# Designing a minibinder for an NlpC/P60 domain protein

The target is an NlpC/P60 domain-containing protein from Pseudomonadota, and the sequence shown may be just one domain of it. The site brings together helices and loops, offering charged side chains, hydrophobic patches and exposed backbone.

Target sequence: MSEETERALIVSEARRWIGTPYHQCADVLGAGVDCGMLLVRVFVDTGLCVPFDPRPYASDWHLHRSEERYLGFVFDRCREVDVPGPGDIVVFKYGRCYAHGGIITKTDPLTFVHAYSLARAVIEERLGQNAQLDQAKRSRRFFSYWASEDKETS

Starting minibinder, 67 residues: QTARERVNAGEFSAALLFEVLGEAVKKKQGAKAPKRPYLTRGELRRALKKMSEEELEEILRRVEARQ

Predicted structure:
């Protein structure tokens, strides 16, 4: 299956979650999900990533202020990219830690799906149109499951 | 039918194939393995493209054993 087909599968799966209520540590389509488990379920349920469960999140993740514990599974499995494509992951920094993320669904305009506690649900919205997330504008980064870097794989 | 032709035909779960492939790539890296715990899909595709038929045969044997 091509990368383009895999990216389309991720976008399609992410959009199925729209309207799912926000619930911390939940992972049930239509019933409840948090921002981290949305990413996990979309990549696992599409068959792109082998099953894994980061829960319970490390019990001290909130105490490691200099470490990226909550979304560590993204940083472990993806590589940062400057220009995101469909199916790539956006992460947002709160203070010293990246504490929120979503899935890019299209690039013109940049649009993403995320489980957002203030909206109390999974929503799709344009990047740059959320005042709470926009305060972290310079600290937001993009990660790709498909990134390939020759020097890092030798 | 070669091992590469079997992979290209999509006879196996992509997730399982790439999991086994990732294990094999990390084993070959040995003591100089990178610090990150997982390879991306892109890194694994490039490794798969470079593999010999003998290496692919071993990968497929391990995939079949897990099905």
């Amino acid at each position: 299956m091509s990368e383009e087909t895999e990216r389309a599968l991720i976008v399609s799966e992410a959009r199925r979650w729209i309207g799912t209520p926000y619930h911390q540590c939940a992972d049930v389509l239509g019933a409840g999900v948090d921002c981290g488990m949305l990413l996990v379920r979309v990549f696992v349920d599409t068959g792109l990533c082998v099953p894994f469960d980061p829960r319970p999140y490390a019990s001290d993740w909130h105490l490691h202020r200099s470490e990226e514990r909550y979304l560590g599974f993204v940083f472990d499995r993806c590589r940062e990219v400057d220009v995101p494509g469909p199916g790539d992951i956006v992460v947002f920094k709160y203070g010293r830690c990246y504490a929120h993320g979503g899935i890019i669904t299209k690039t013109d305009p940049l649009t993403f799906v995320h489980a957002y506690s203030l909206a109390r649900a999974v929503i799709e919205e344009r990047l740059g149109q959320n005042a709470q997330l926009d305060q972290a504008k310079r600290s937001r980064r993009f990660f790709s499951y498909w990134a390939s870097e020759d020097k890092e794989t030798s | 039918q070669t091992a590469r032709e079997r992979v290209n035909a999509g006879e196996f779960s992509a997730a399982l194939l790439f999991e086994v492939l990732g294990e094999a790539v990390k084993k070959k890296q040995g003591a100089k393995a990178p610090k990150r715990p997982y390879l991306t899909r892109g890194e694994l595709r490039r490794a798969l493209k470079k593999m010999s038929e003998e290496e692919l045969e071993e990968i497929l044997r391990r995939v079949e054993a897990r099905q």

All structures and binding outcomes here are computed predictions, not measurements. Each round alters the working design, meaning the best design so far. Target residues are marked as such, and all others belong to the binder.

## Round 1

Problem: Gln1, at the start of the chain, has no steady contact with the target. Does Gln1→Arg make this a better binder?

Solution: No, it is predicted to be about the same, so the starting sequence remains the working design. Arg1 finds no lasting partner either, which probably leaves its charge with little to do.

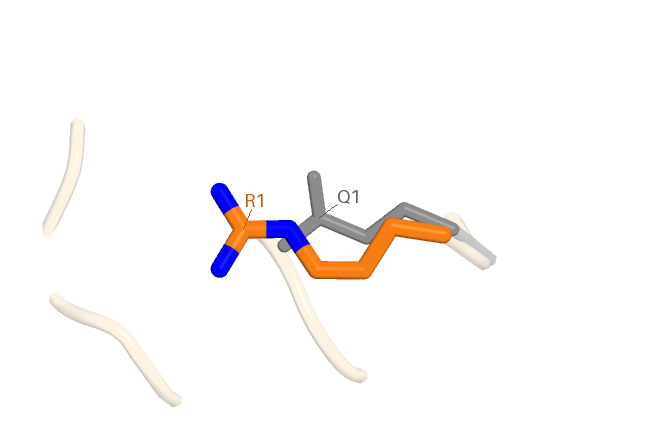
Gln1→Arg, with the old binder laid onto the new pose; close-ups show old side chains in gray, new ones in orange and target residues in blue, though none is near enough here. Only one of the repeated predictions is pictured each time, with dashes for its possible hydrogen bonds; the text goes by what most predictions agree on, which may be fewer bonds.

## Round 2

Problem: Gln29, in helix 2, makes no consistent target contact. Is Gln29→Tyr an upgrade over the working design?

Solution: No, it is a sideways move in predicted binding and is not kept. The aromatic ring settles against nothing on the target.

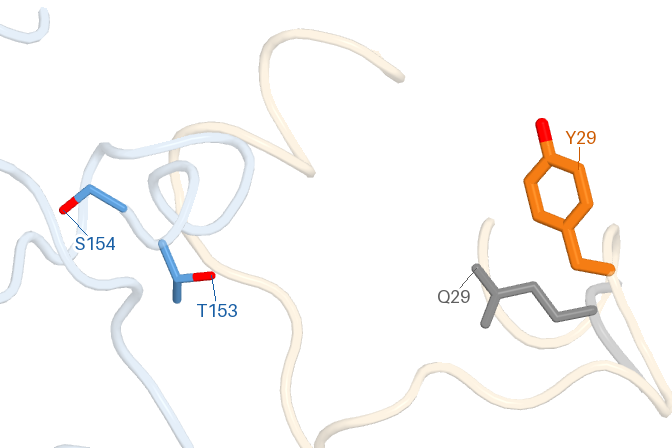
Gln29→Tyr, with target Thr153 and Ser154.

## Round 3

Problem: Ser13, in a loop, and Ala24, in helix 2, both lack steady target contacts. What verdict would you give Ser13→Asp with Ala24→Val?

Solution: Favourable; predicted binding goes up, and both replacements enter the working design. Neither new residue engages the target, so contacts do not explain the gain, and neither can be credited alone.

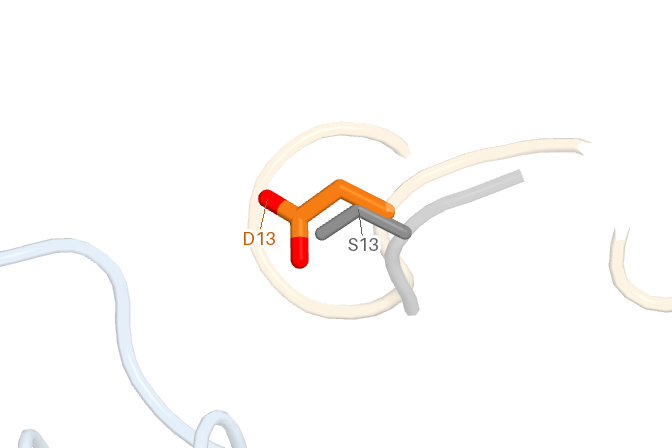
Ser13→Asp, with no target residue close enough to draw.

## Round 4

Problem: Ala15 in helix 2 rests against target Val50, and loop residue Pro37 against target Asp76. Arg41 in helix 3 forms a salt bridge with target Glu6, hydrogen-bonds to the backbone of target Leu48, and lies against target Tyr145 and Trp146. Its own backbone also bonds to that of target Tyr145. Do Ala15→Leu, Pro37→His and Arg41→Val render the binder less effective?

Solution: Yes, far less effective in the prediction, and they are dropped. No reliable bound arrangement emerges. Valine lacks arginine's reach and charge, a plausible cause, although the other replacements may contribute.

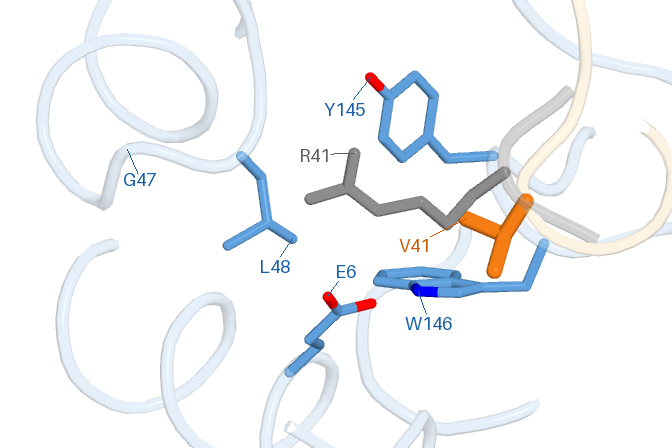
Arg41→Val laid onto the earlier pose, with target Glu6, Leu48, Tyr145 and Trp146.

## Round 5

Problem: Loop residue Tyr38 lies against target Asp76 and Arg77, hydrogen-bonding to the latter. In helix 3, Glu43 pairs with target Arg79, while Arg45 pairs with target Glu6 and bonds to the backbone of target Met1. Do Tyr38→Arg, Elu43→Leu and Arg45→His make a better binder?

Solution: No, a far worse one is predicted, and the working design stands. The variant cannot be placed with confidence. Giving up salt bridges while bringing a positive charge near target Arg77 may be responsible.

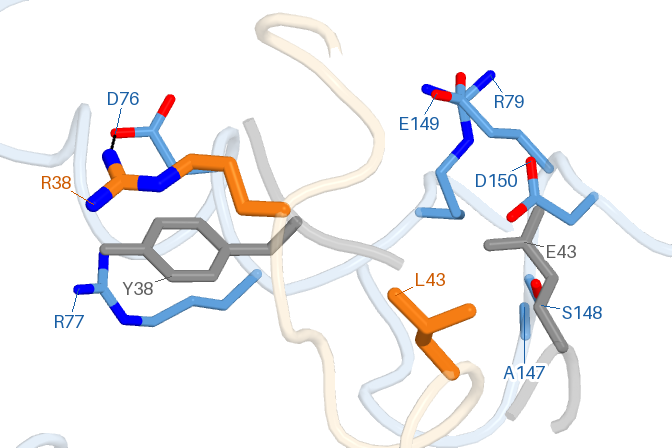
Tyr38→Arg and Glu43→Leu, with target Asp76, Arg77, Arg79 and Glu149.

## Round 6

Problem: Leu16 in helix 2 only grazes target Val50. Is Leu16→Ile an upgrade?

Solution: No, the prediction makes it a sideways move, and Leu16 stays. Ile16 brushes the same valine, while Arg41 gains contact with target Leu48. Similar hydrophobic side chains seem interchangeable at so light a contact.

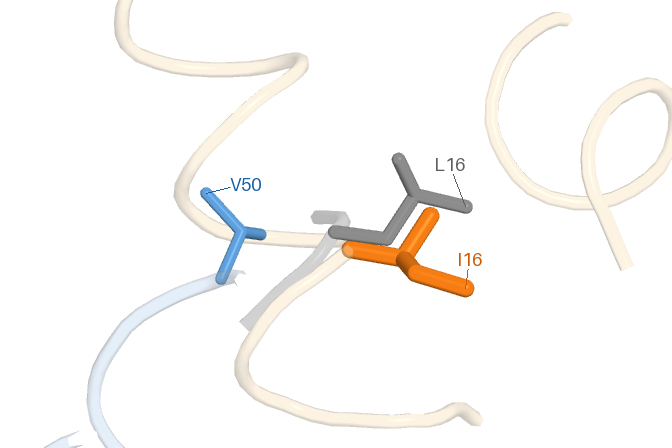
Leu16→Ile, with target Val50.

## Round 7

Problem: Arg41 links target Glu6, Leu48, Tyr145 and Trp146. Glu43 pairs with target Arg79, touches target Ser148 and sits near the like charge of target Glu149. What is your verdict on Arg41→His with Glu43→Thr?

Solution: Unfavourable; predicted binding goes down, and the pair is discarded. His41 hydrogen-bonds to target Glu6 and stays against target Tyr145, but loses target Leu48 and Trp146. Thr43 bonds to the backbone of target Glu149, and Gly42 to that of target Tyr145. These hydrogen bonds apparently cannot make up for the lost salt bridges and packing.

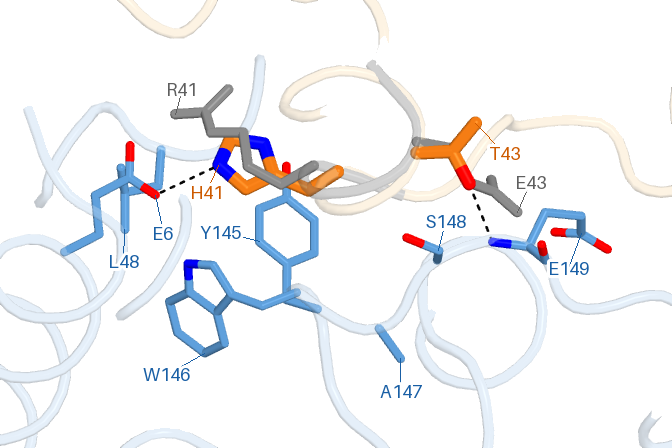
Arg41→His and Glu43→Thr, with target Glu6, Tyr145, Trp146 and Glu149.

## Round 8

Problem: Gln29 still has no regular partner on the target. Does Gln29→Met render the binder less effective?

Solution: No, it is predicted to be more effective, and Met29 joins the working design. Methionine makes no steady target contact either, so the interface does not explain why it helps where tyrosine does not.

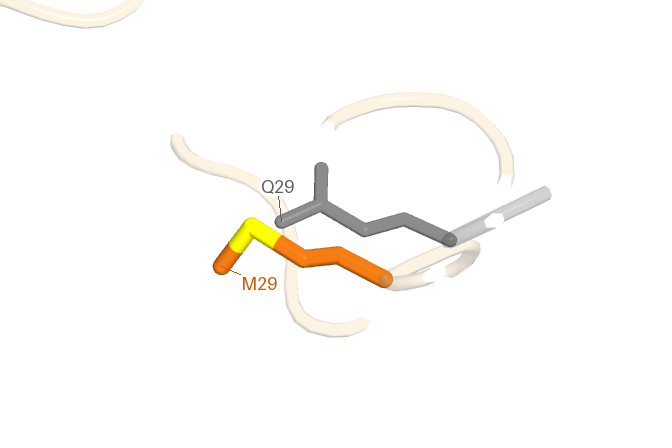
Gln29→Met, with no target residue near enough to show.

## Round 9

Problem: Tyr38 lies over target Asp76 and Arg77, bonding backbone to backbone with the aspartate. Loop residue Thr40 touches target Cys78 and Arg79 and bonds to the backbone of target Ala147. Do Tyr38→Asn and Thr40→Asn make a better binder?

Solution: No, the modelled binder is far worse, and neither is kept. Asn38 retains only target Arg77. Asn40 bonds to the backbones of target Arg77 and Ala147 and touches target Tyr145. Ala15 leaves target Val50, and Gly42 shifts its backbone bond from target Trp146 to target Tyr145. Small amides probably fill this surface less well, unsettling the wider fit.

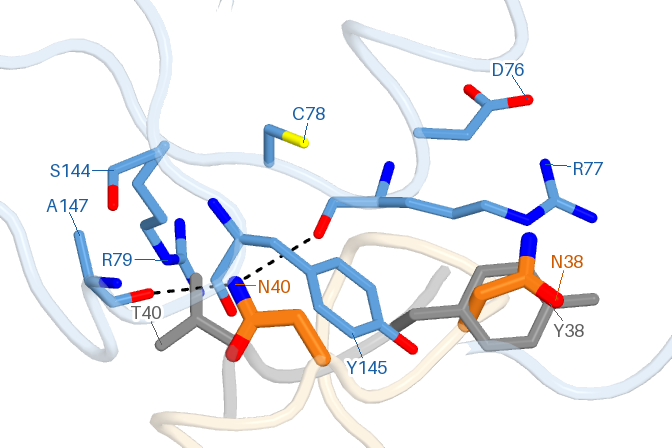
Tyr38→Asn and Thr40→Asn, with target Asp76, Arg77, Tyr145 and Ala147.

## Round 10

Problem: Pro37 and Tyr38 both meet target Asp76, and Tyr38 also covers target Arg77. Is Pro37→Asn with Tyr38→Leu an upgrade?

Solution: No, it is a large predicted downgrade and is set aside. Asn37 still touches target Asp76. Leu38 loses that residue, keeps target Arg77 and bonds through its backbone to target Arg79. Ala15 slides from target Val50 to target Gly47, Arg36 leaves target Asp76, and Gly42 loses its bond to target Trp146. Proline's rigidity and tyrosine's shape may together hold the loop in register.

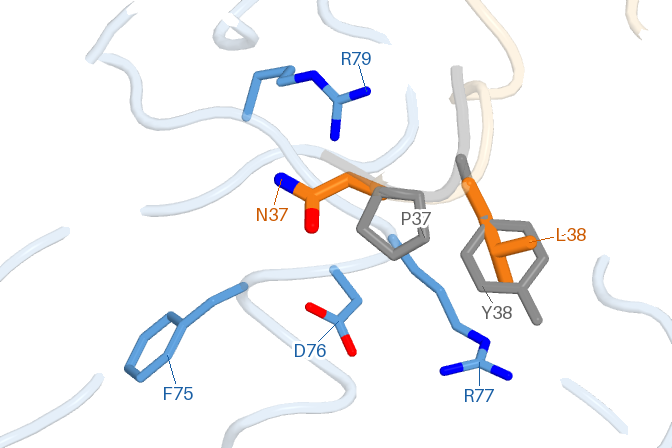
Pro37→Asn and Tyr38→Leu, with target Phe75, Asp76, Arg77 and Arg79.

## Round 11

Problem: Tyr38 contacts target Asp76 and Arg77, Arg41 keeps its network around target Glu6, and Glu43 now touches only target Ser148. How would you judge Tyr38→Thr, Arg41→Asn and Glu43→Asp?

Solution: Unfavourable; computed binding falls sharply, and the working design is unchanged. No dependable complex is predicted. All three side chains are shorter, so they may fail to reach their former partners.

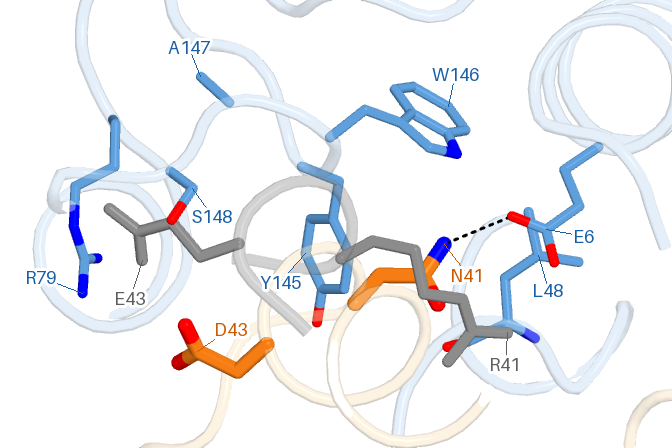
Arg41→Asn and Glu43→Asp, with target Glu6, Arg79, Tyr145 and Ser148.

## Round 12

Problem: Gly42 in helix 3 shares a backbone hydrogen bond with target Trp146, and Glu43 rests on target Ser148. Do Gly42→Asn and Glu43→Arg render the binder less effective?

Solution: Yes, much less effective by prediction, so both are dropped. The binder's placement becomes uncertain. A side chain at position 42 may obstruct the close approach of the backbones, though the charge reversal at 43 could also matter.

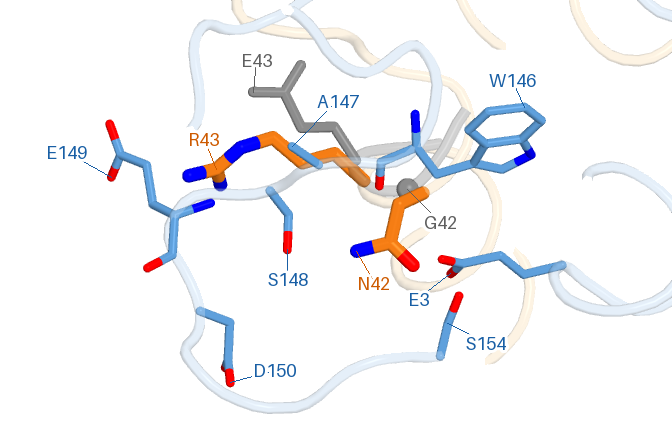
Gly42→Asn and Glu43→Arg laid onto the earlier pose, with target Trp146, Ser148 and Glu149.

## Round 13

Problem: Arg46 in helix 3 forms a salt bridge with target Asp150 and a hydrogen bond with target Ser148. Phe12, in a loop, and Glu64, in helix 4, have no steady target contacts. Do Phe12→Gln, Arg46→Pro and Glu64→Lys make a better binder?

Solution: Yes, they are predicted to, and all three enter the working design. None of the new residues steadily touches the target, while Thr40 trades target Arg79 for target Tyr145. The contacts do not clearly explain the gain, but the Arg46 salt bridge appears dispensable in this combination.

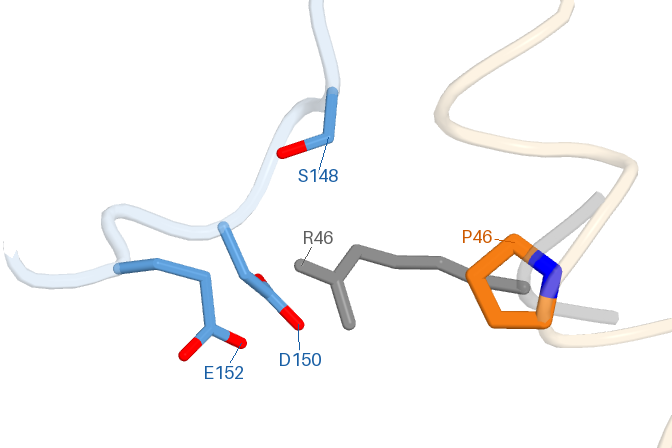
Arg46→Pro, with target Ser148, Asp150 and Glu152.

## Round 14

Problem: Ala15 nestles against target Cys49 and Val50, and Arg41 pairs with target Glu6 beside target Tyr145 and Trp146. Is Ala15→Pro with Arg41→Gln an upgrade?

Solution: No, it is a steep downgrade in predicted binding and is not adopted. There is no trustworthy pose to inspect. Proline may distort helix 2, and neutral glutamine cannot form the salt bridge.

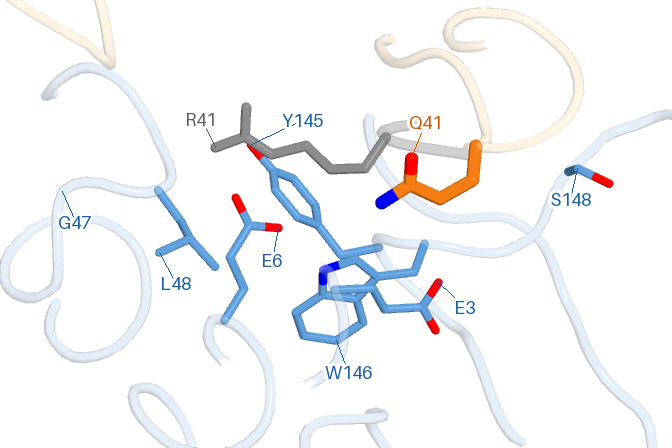
Arg41→Gln laid onto the earlier pose, with target Glu3, Glu6, Tyr145 and Trp146.

## Round 15

Problem: Leu16 and Glu19 in helix 2 both lean on target Val50, while Arg41 holds target Glu6, Leu48, Tyr145 and Trp146. What verdict would you give Leu16→Gln, Glu19→Ala and Arg41→Gln?

Solution: Unfavourable; expected binding drops a long way, and the set is rejected. The variant finds no convincing position, perhaps because two separate parts of the interface are weakened at once.

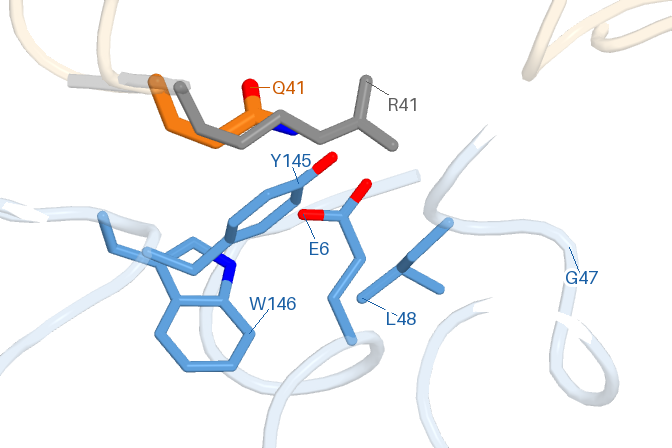
Arg41→Gln laid onto the earlier pose, with target Glu6, Gly47, Leu48, Tyr145 and Trp146.

## Round 16

Problem: Leu16 and Glu19 contact target Val50, and Glu43 touches target Ser148 near the negative target Glu149. Do Leu16→Lys, Glu19→Asn and Glu43→Leu render the binder less effective?

Solution: Yes, it is modelled as less effective, and the working design stays. Lys16 only skims target Val50, Asn19 maintains that contact, and Leu43 meets target Glu149. Arg36 moves from target Asp76 to target Arg79, Tyr38 loses its backbone bond to target Asp76, and Thr40 leaves target Tyr145. These losses probably outweigh any relief of charge repulsion.

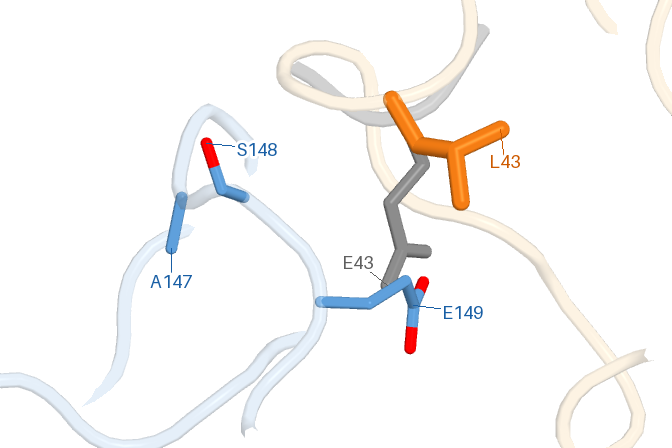
Glu43→Leu, with target Ala147, Ser148 and Glu149.

## Round 17

Problem: Loop residues Arg36 and Pro37 rest on target Asp76, with Arg36 near the like-charged target Arg79. Arg41 retains its network around target Glu6. Do Arg36→Asn, Pro37→Asn and Arg41→His make a better binder?

Solution: No, a far worse one in the prediction, and none is carried forward. Asn36 hardly reaches target Asp76, and Asn37 loses steady contact. His41 hydrogen-bonds to target Glu6, Leu48 and Tyr145 but lacks the salt bridge, and both it and Gly42 lose target Trp146. Tyr38, Thr40 and Glu43 gain contacts with target Arg79, which seemingly fail to compensate.

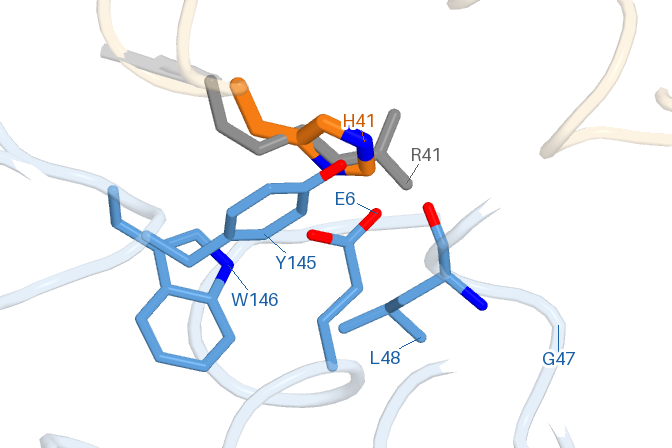
Arg41→His, with target Glu6, Leu48, Tyr145 and Trp146.

## Round 18

Problem: Ala15 sits against target Cys49 and Val50, while Tyr38 touches and hydrogen-bonds to target Asp76 and Arg77. Is Ala15→Glu with Tyr38→Trp an upgrade?

Solution: No, it is a major predicted downgrade and is not kept. The binding geometry is left unresolved. Glutamate may force charge into a snug hydrophobic spot, tryptophan may be too bulky for tyrosine's place, or both.

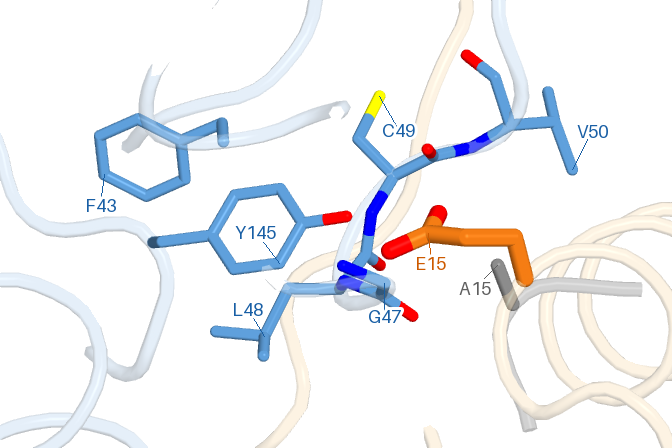
Ala15→Glu laid onto the earlier pose, with target Leu48, Cys49 and Val50.

## The final design

The best design overall comes from round 13 and is predicted to bind far better than the start. It carries Phe12→Gln, Ser13→Asp, Ala24→Val, Gln29→Met, Arg46→Pro and Glu64→Lys.

Final sequence: QTARERVNAGEQDAALLFEVLGEVVKKKMGAKAPKRPYLTRGELRPALKKMSEEELEEILRRVKARQ

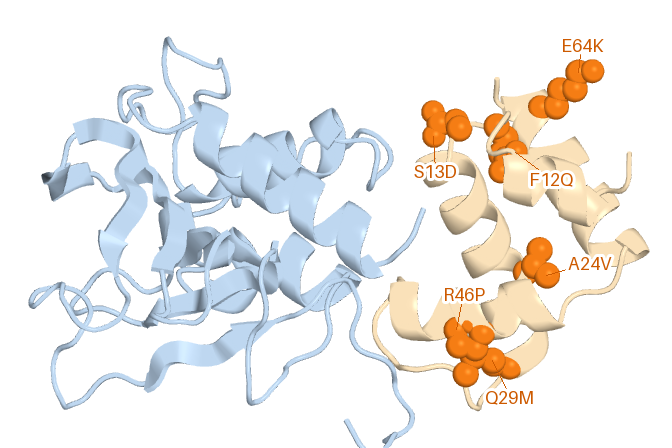
The final complex, with the target pale blue, the binder pale orange and side chains that differ from the start as orange spheres.

## What this target wants from a binder

The predictions favour preserving the central contacts and exploring around them. None of the retained replacements steadily touches the target, so they may act through the binder's own shape or stability. Only Met29 is shown to help by itself.

The interface centres on binder positions 36 to 45. At 41, the predictions favour a long, positive arginine that reaches target Glu6 while lying against target Tyr145 and Trp146, with Arg45 sharing the same glutamate. They favour a rigid Pro37 and an aromatic, hydrogen-bonding Tyr38 at target Asp76 and Arg77. A compact Thr40 and a minimal Gly42 meet the target backbone, with Glu43 beside target Ser148. In helix 2, a small Ala15, a hydrophobic residue at 16 and Glu19 cover target Val50.

Most of these preferences are inferred from grouped replacements, so individual contributions remain uncertain. Within that limit, the predictions argue against shortening or neutralising Arg41, exchanging Pro37 or Tyr38, enlarging Ala15 or Gly42, and placing a polar side chain at 16.